# An antibody Fv against a Thiobacillus TusA family sulfurtransferase

Target, a sulfurtransferase TusA family protein from Thiobacillus sp.: MPFRPAIFLPPILRTKKALTGLAKGDTLAVVSTDPGSLKDMQAFCKQTGNELVASSANQGEFEFLIRKN

Starting Fv, heavy and light variable domains: VH: QVQLVQSGAEVKKPGASVKVSCKASGYTYKFTYMHWVRQAPGQGLEWMGTISLYDGKTNYAQKFQGRVSMTRDTSTSTVYMELSSLRYEDTAVYYCARPPAYEDNDIKFYLPNILGYWGQGTLVTVSS VL: QSVLTQPASVSGSPGQSITISCTGTSSDVENLKYVSWYQQHPGKAPKLMIYEDSKRPSGVSSRFSGSKSGNTASLTISGLQAEDEADYYCFSSISSGVFVFGGGTKLTVL

Folding the sequences together gives this model.
């Protein structure tokens, strides 16, 4: 499969997928323009057992630092 | 577009220290990393360590524990790598490198193992 | 002492395909984590060719492809060209915050 098709996944599922290949304890940074993303990322980390290390908002950009547990 | 510009070549004696700088220009997110990688003449790439641009936390390869120190100055978008107690075998080109953004529609990811931006390299020669 | 083992060299003729392997050798690594691949021509900084095991950055030819199964990642170059002659390195995390390069593979195009 030389190309993965474009898939319209919710940001949370794309974040979950991105974490799968990281070593435990490594971090992923995520930047979103969706104002609802903080609540979604908080819920995601709580539900999956990953740590939301930090979050930041700056003029329509919402940044998250997630540690894989 | 991120560019990484490193300080110039250095010649040092055994036992001395060297401090190499790496200045980022263009857009910089605070939740990313800088890696340092070296390459001795005729040899492969050797990972030295990382520094987090968020909190300054470092992780060093075991080989360099006790001799390497990485620091950051967020006000100048500059990262430093200092290697002490230099030996002949520390002669190498030293690179800084950092992850690019991986964009997926309305979100961006920064993964720690993707070295998409590289500095030009800094030759450090350890010679008597 | 790389925990990622690559063949020291591989060769191929123009137009052929070759594959470079990268195998995790540490007993503490059950499955290889995300792998990235780098091409390096003499005197130049490395260039990212593949990330997340199989994805290509913008501007990298579709002749380069990557795959991973278990503890082995592979870089495949199809339609070999003279300019593909270079050193190739894999890179991955071996534990939290600790990364390693493979030993490198010299590709010769005959």

Binder residues carry the prefix H: or L: and are numbered sequentially along each chain. Unprefixed residues belong to the target. The site comprised a helix (P10 to G21), a short loop (L22 to K24), a central strand (G25 to S32) and neighbouring strands around S55 and E63. In the starting design, CDR-H3 lay along the central strand and helix, CDR-H1 covered the neighbouring strands, and the light chain met the loop and its flanks.

All structures and binding effects here are computed predictions, not experimental findings. Each mutant was built on the baseline, the best design so far, and replaced it only if predicted to bind better.

## CDR-H3 and CDR-L3 along the central strand

Mutant 1, H:Y110→W + H:L111→E + H:P112→G, was predicted to bind worse. H:W110 kept the tyrosine's contacts with A29 and V31, but H:E111 lost the packing on L28 and H:G112 came away from L22. The H:D106 salt bridge to R14 also went. Putting a charge beside target leucines and removing a rigid proline may both have cost binding.

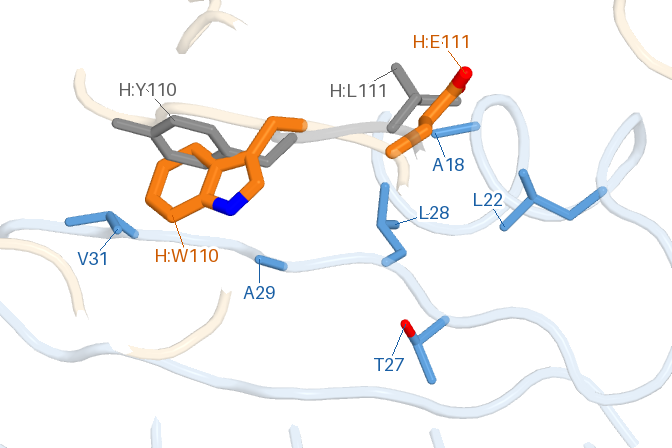
H:Y110→W and H:L111→E near L22, L28, A29 and V31, with old side chains gray, new ones orange and target residues blue. Here and below, any dashes link polar atoms that lie close in one sampled model; some don't hold up in repeat predictions, and the text doesn't count them.

With mutant 2, H:D106→G + L:S95→G + L:G97→N, predicted affinity increased, and this became the baseline. L:N97 kept the glycine's backbone hydrogen bond to D26, packed against that residue and added hydrogen bonds to T27. H:G106 gave up the salt bridge to R14, while position L:95 only grazed the target before and after. The amide suited the polar start of the strand, although the glycines may also have let the loops settle.

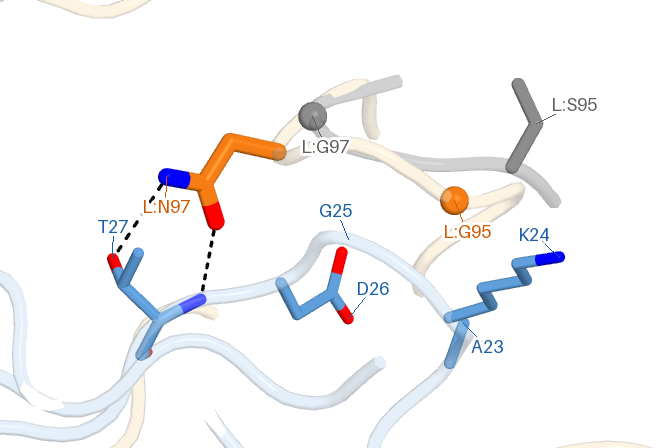
L:G97→N and L:S95→G beside A23, K24, D26 and T27.

Mutant 3, H:Y33→L + H:Y110→F + L:N97→Y, left predicted affinity about the same. H:L33 lost the hydrogen bond to T27, whereas L:Y97 still bonded to T27 and also packed on it. H:F110 held A29 just as the tyrosine had, suggesting that the hydroxyl contributed little.

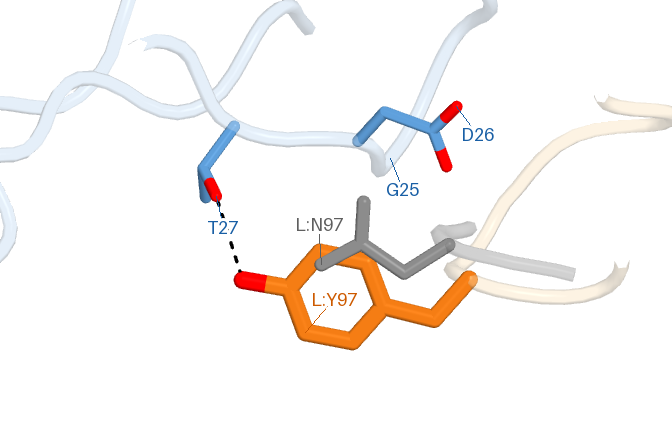
L:N97→Y beside G25, D26 and T27.

Mutant 4, H:K108→L + H:Y110→F + L:K33→N, was predicted to be harmless but no improvement. H:L108 and H:F110 preserved the backbone pairing and packing with V31 and A29. Such strand pairing uses main-chain atoms, so it can survive side-chain swaps. L:N33 removed a like-charge approach to K68 but lost contact with G21.

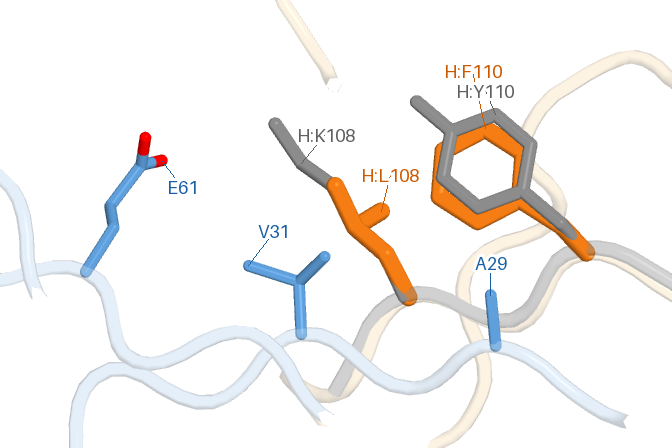
H:K108→L and H:Y110→F near A29, V31 and E61.

Predicted binding also held steady in mutant 5, H:Y110→F + L:K33→N + L:N97→F. H:F110 again retained A29, and L:N33 packed only on A23. L:F97 exchanged the hydrogen bonds to T27 for packing while keeping its backbone bond to D26. Those polar contacts with T27 therefore seemed replaceable.

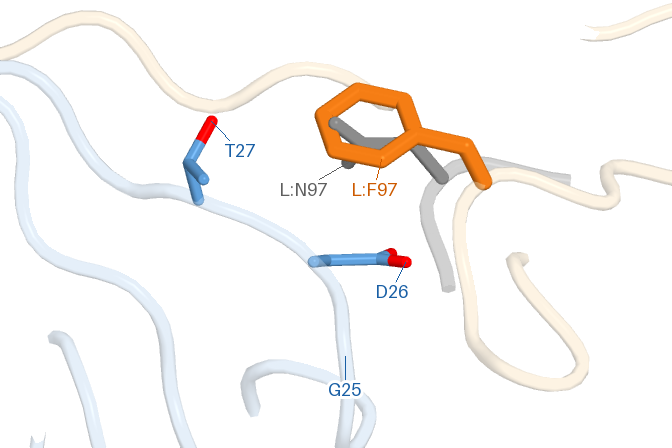
L:N97→F beside G25, D26 and T27.

## The helix face and the region around D26

Mutant 6, H:D104→Y + H:I107→T + H:Y110→F, was predicted to boost binding and became the baseline. H:Y104 packed on R14 without the aspartate's salt bridge, and H:T107 still touched P11. An aromatic ring can lie favorably against arginine while costing less to desolvate than a carboxylate. H:F110 kept its A29 contacts and had appeared in several neutral mutants, so the gain probably arose at H:104, H:107 or both.

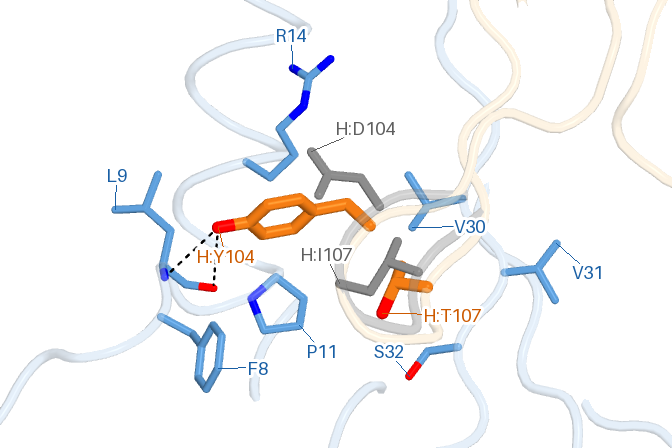
H:I107→T and H:D104→Y near P11, R14 and S32.

For mutant 7, H:Y33→H + H:Y104→F + L:S93→R, predicted affinity fell sharply. H:H33 kept the hydrogen bond to T27 but lost packing on T27 and L65, and H:F104 reached P10 as well as R14. L:R93 replaced the serine's hydrogen bond to D26 with a salt bridge, yet nearby contacts with L22, T27 and L28 disappeared. The long arginine may have crowded a spot suited to a small residue.

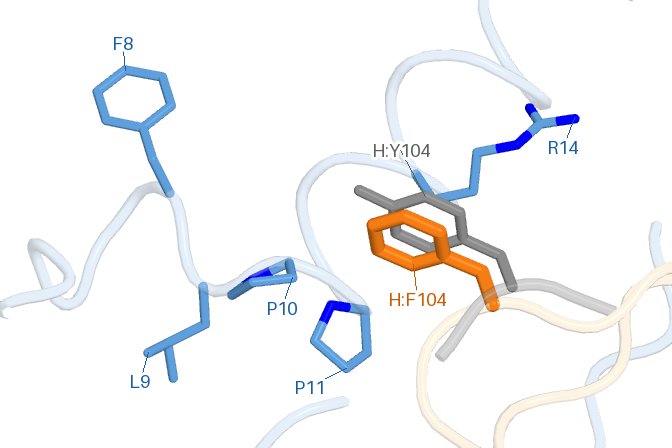
H:Y104→F near P10, P11 and R14.

Mutant 8, H:Y102→N + H:F110→L + L:S93→F, was predicted to bind much worse. Position H:102 had no stable contact in either form, and H:L110 retained A29. L:F93 packed on L22, A23 and D26, but the hydrogen bond to D26 was gone, as was the backbone bond from L:S96 to K24. Bulk at L:93 was again a plausible cause, though not an isolated one.

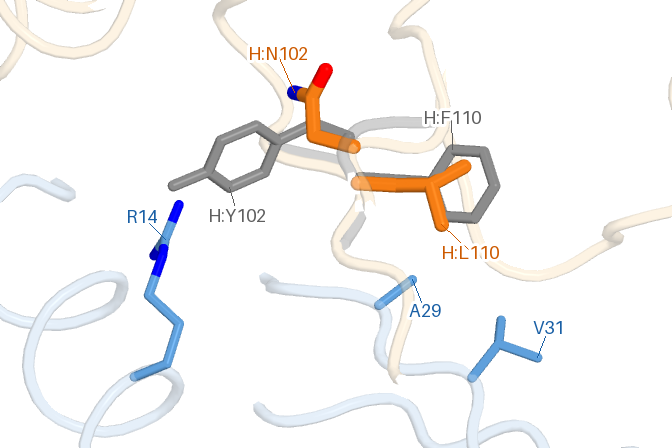
H:F110→L and H:Y102→N with R14, A29 and V31.

Mutant 9, H:F110→L + L:Y34→S + L:N97→Y, made little difference to predicted affinity. L:S34 lost the tyrosine's contacts with K17 and A18 but kept the backbone bond to G21. L:Y97 packed on D26 and T27 without bonding to T27. H:L110 again held A29, and its tolerance here made it a less likely cause of the drop in mutant 8.

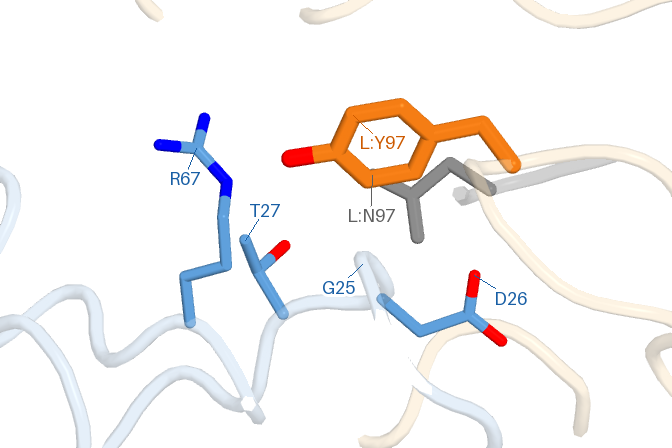
L:N97→Y with D26, T27 and R67.

Mutant 10, H:G106→L + H:T107→I + H:K108→R, was predicted to diminish binding. H:L106 only brushed the strand, as the glycine had. H:I107 extended its packing from P11 to R14 and S32, and H:R108 added a salt bridge to E61, while H:F31 lost S56. These mostly added contacts did not explain the decline; larger side chains may have strained this stretch of CDR-H3.

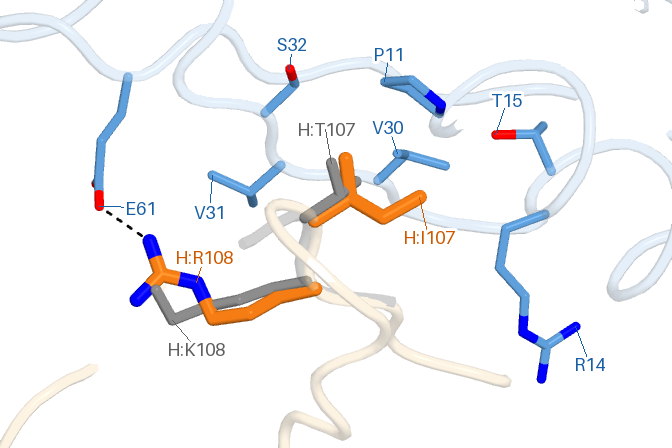
H:T107→I and H:K108→R near P11, R14, S32 and E61.

## CDR-H1 and the light-chain loops

Predicted affinity was essentially unchanged in mutant 11, H:F31→M + H:N105→Q + L:Y34→N. The flexible, hydrophobic H:M31 covered most of the phenylalanine's patch, losing S56 but adding a backbone bond to E63. H:Q105 picked up P10. L:N34, like the serine before it, let go of K17 and A18 while holding G21.

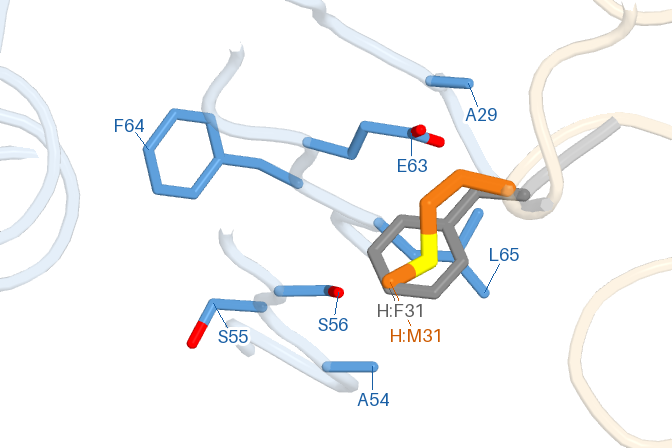
H:F31→M against A54, S55, S56, E63, F64 and L65.

Mutant 12, H:F31→L + H:Y102→H + L:N97→G, was likewise predicted to be harmless. H:L31 packed only on E63 and F64, and H:H102 stayed off the target. L:G97 retained just the backbone bond to D26. Tolerance of this reversion suggested that the asparagine alone did not account for the gain in mutant 2.

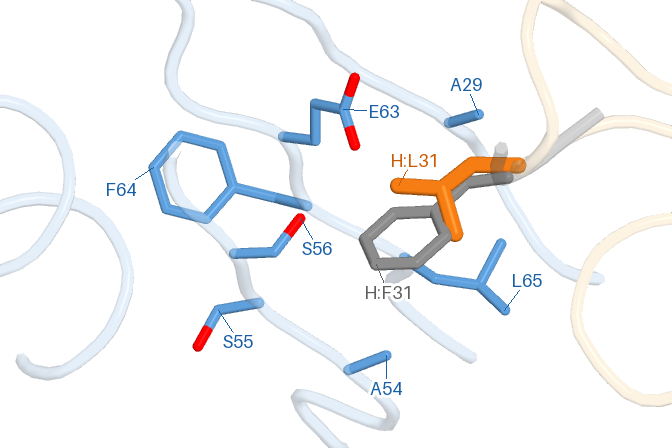
H:F31→L near A54, E63, F64 and L65.

Mutant 13, L:S93→R + L:G95→A + L:N97→D, brought a large decrease in predicted affinity. L:R93 again formed a salt bridge with D26, but L:D97 put a negative charge beside that aspartate and lost the bonds to D26 and T27. L:A95 made no lasting contact, and CDR-L1 lost its hold on G21, L22 and A23. Repulsion and crowding together may have displaced the light chain.

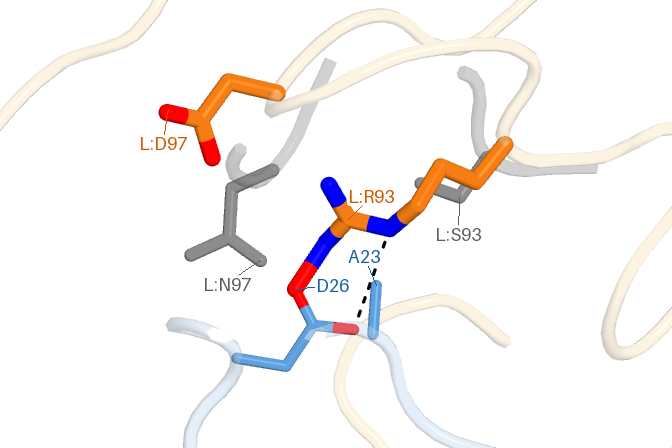
L:N97→D and L:S93→R near A23 and D26, with the old binder laid onto the new pose.

Mutant 14, L:K33→Y + L:S96→N + L:N97→R, was predicted to bind about as well as the baseline. L:Y33 added packing on G21 and removed the like charge near K68, while L:N96 preserved the backbone bonds to K24 and D26. L:R97 lost T27 and approached the positive R67 but, unlike aspartate, kept the backbone bond to D26.

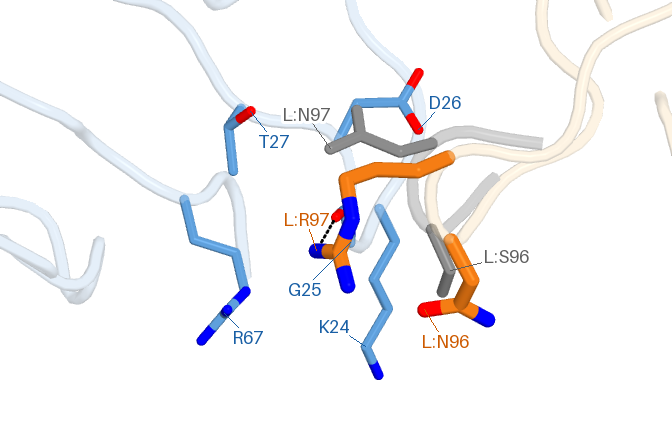
L:N97→R and L:S96→N near K24, D26, T27 and R67.

## Aromatic and aliphatic residues across the sheet and helix

Predicted affinity rose with mutant 15, H:T32→V + H:L53→P + H:K108→L, which became the baseline. H:L108 added hydrophobic packing on V31 to the existing backbone bond. H:F109 gained P11, and H:Y33 lost its bond to T27. H:V32 only skimmed A29, and H:P53, like the leucine, had no stable contact. Since H:L108 had been part of neutral mutant 4, the other mutations may have helped by shaping their loops.

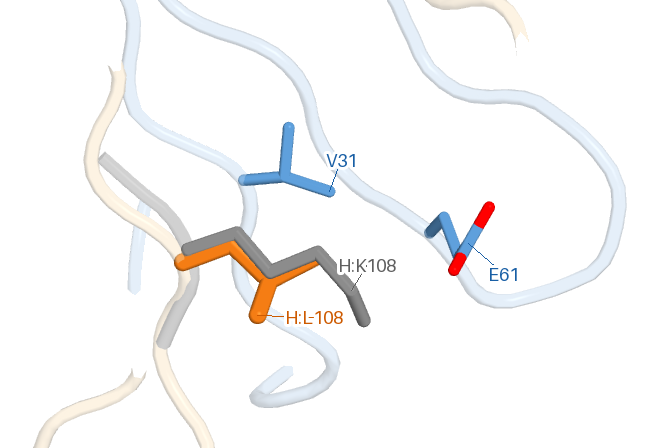
H:K108→L beside V31 and E61.

Mutant 16, H:F109→Y + H:P112→L + L:N97→L, was predicted to be very harmful. H:Y109 hydrogen-bonded to T15 and the P11 backbone, but burying a hydroxyl between helix and strand may have cost more than it returned. H:L112 lost the proline's packing on L22 and T27, and L:L97 kept D26 but not T27. Given the tolerance at L:97, the heavy-chain mutations were the likelier causes.

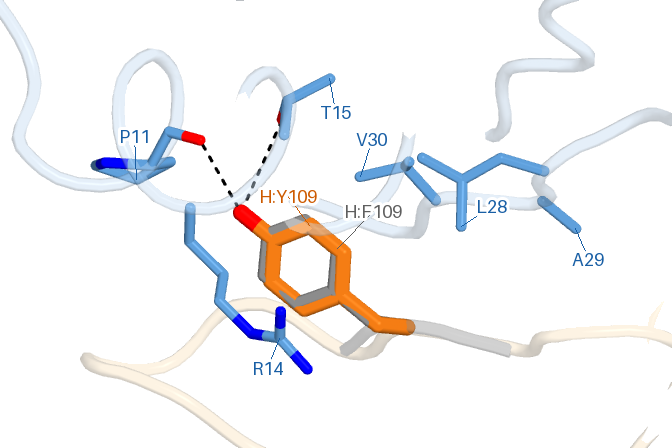
H:F109→Y among P11, R14, T15, L28 and V30.

In mutant 17, H:Y29→L + H:F110→D + L:Y34→D, predicted affinity dropped steeply. H:L29 kept V31 but lost E63 and the hydrogen bond and packing with E61. H:D110 retained A29, and L:D34 held G21 while losing K17 and A18. Uncharged replacements had been tolerated at both positions with similar contacts, so desolvating the carboxylates was a possible penalty, alongside the loss of H:Y29.

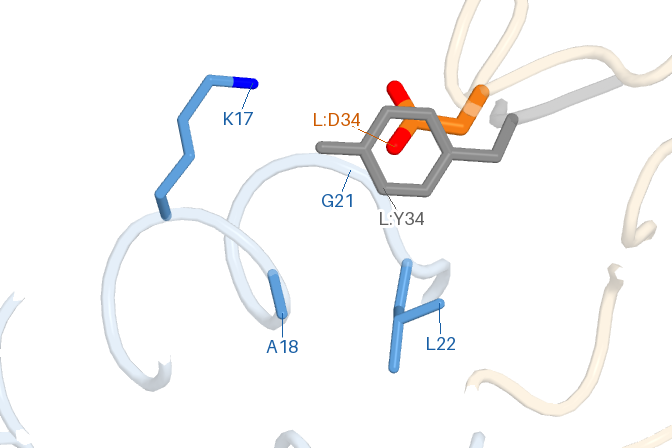
L:Y34→D near K17, A18, G21 and L22.

Mutant 18, H:F109→V + H:F110→V + L:N97→Y, was predicted to diminish binding greatly. H:V109 touched only R14, leaving P11, T15 and V30, and H:Y29 lost E61. H:V110 kept A29, while L:Y97, tolerated earlier, traded its T27 bonds for packing. Valine was probably too small to fill the groove at H:109.

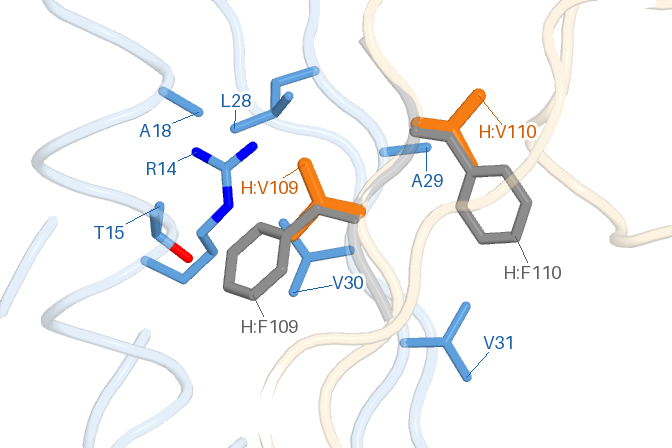
H:F109→V and H:F110→V near R14, T15, A29 and V30.

## The whole interface

Mutant 15 was the best design overall, with a confidently modelled interface and far better predicted binding than the start. It carried H:T32→V + H:L53→P + H:D104→Y + H:D106→G + H:I107→T + H:K108→L + H:Y110→F + L:S95→G + L:G97→N.

Final Fv: VH: QVQLVQSGAEVKKPGASVKVSCKASGYTYKFVYMHWVRQAPGQGLEWMGTISPYDGKTNYAQKFQGRVSMTRDTSTSTVYMELSSLRYEDTAVYYCARPPAYEYNGTLFFLPNILGYWGQGTLVTVSS VL: QSVLTQPASVSGSPGQSITISCTGTSSDVENLKYVSWYQQHPGKAPKLMIYEDSKRPSGVSSRFSGSKSGNTASLTISGLQAEDEADYYCFSSIGSNVFVFGGGTKLTVL

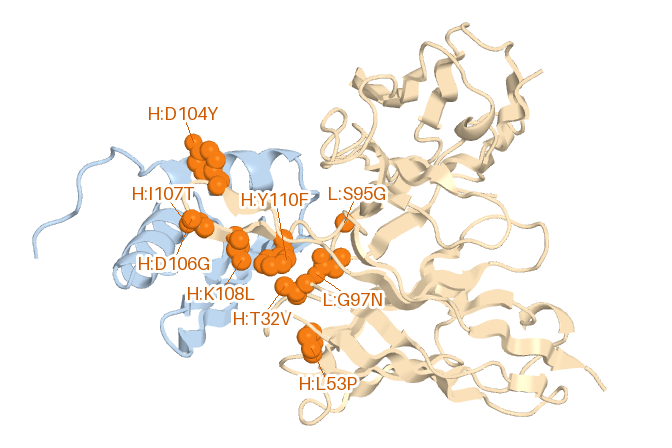
The final complex, with the target pale blue, the binder pale orange and side chains that differ from the start as orange spheres.

The predictions favored a CDR-H3 that pairs with the V31 and A29 backbone through H:108 and H:110, with hydrophobic side chains at both. They favored phenylalanine at H:109 between helix and strand, and H:L111 and H:P112 against L28, L22 and T27. Near the helix, the preferred combination was H:Y104 on R14 with small residues at H:106 and H:107. On the neighbouring strands, the best design kept H:Y29 on E61 and a hydrophobic residue at H:31.

In the light chain, the predictions favored a small hydrogen-bonding serine at L:93 facing D26, plus backbone bonds from L:34, L:96 and L:97, where some side-chain variety was accepted. They disfavored mutants with bulk at L:93, replacements of H:F109 or H:P112, or acidic residues at H:110, H:111, L:34 or L:97, although each was tested only alongside other mutations. Added salt bridges were no guarantee of higher predicted affinity, which appeared to depend more on close fit and intact backbone pairing.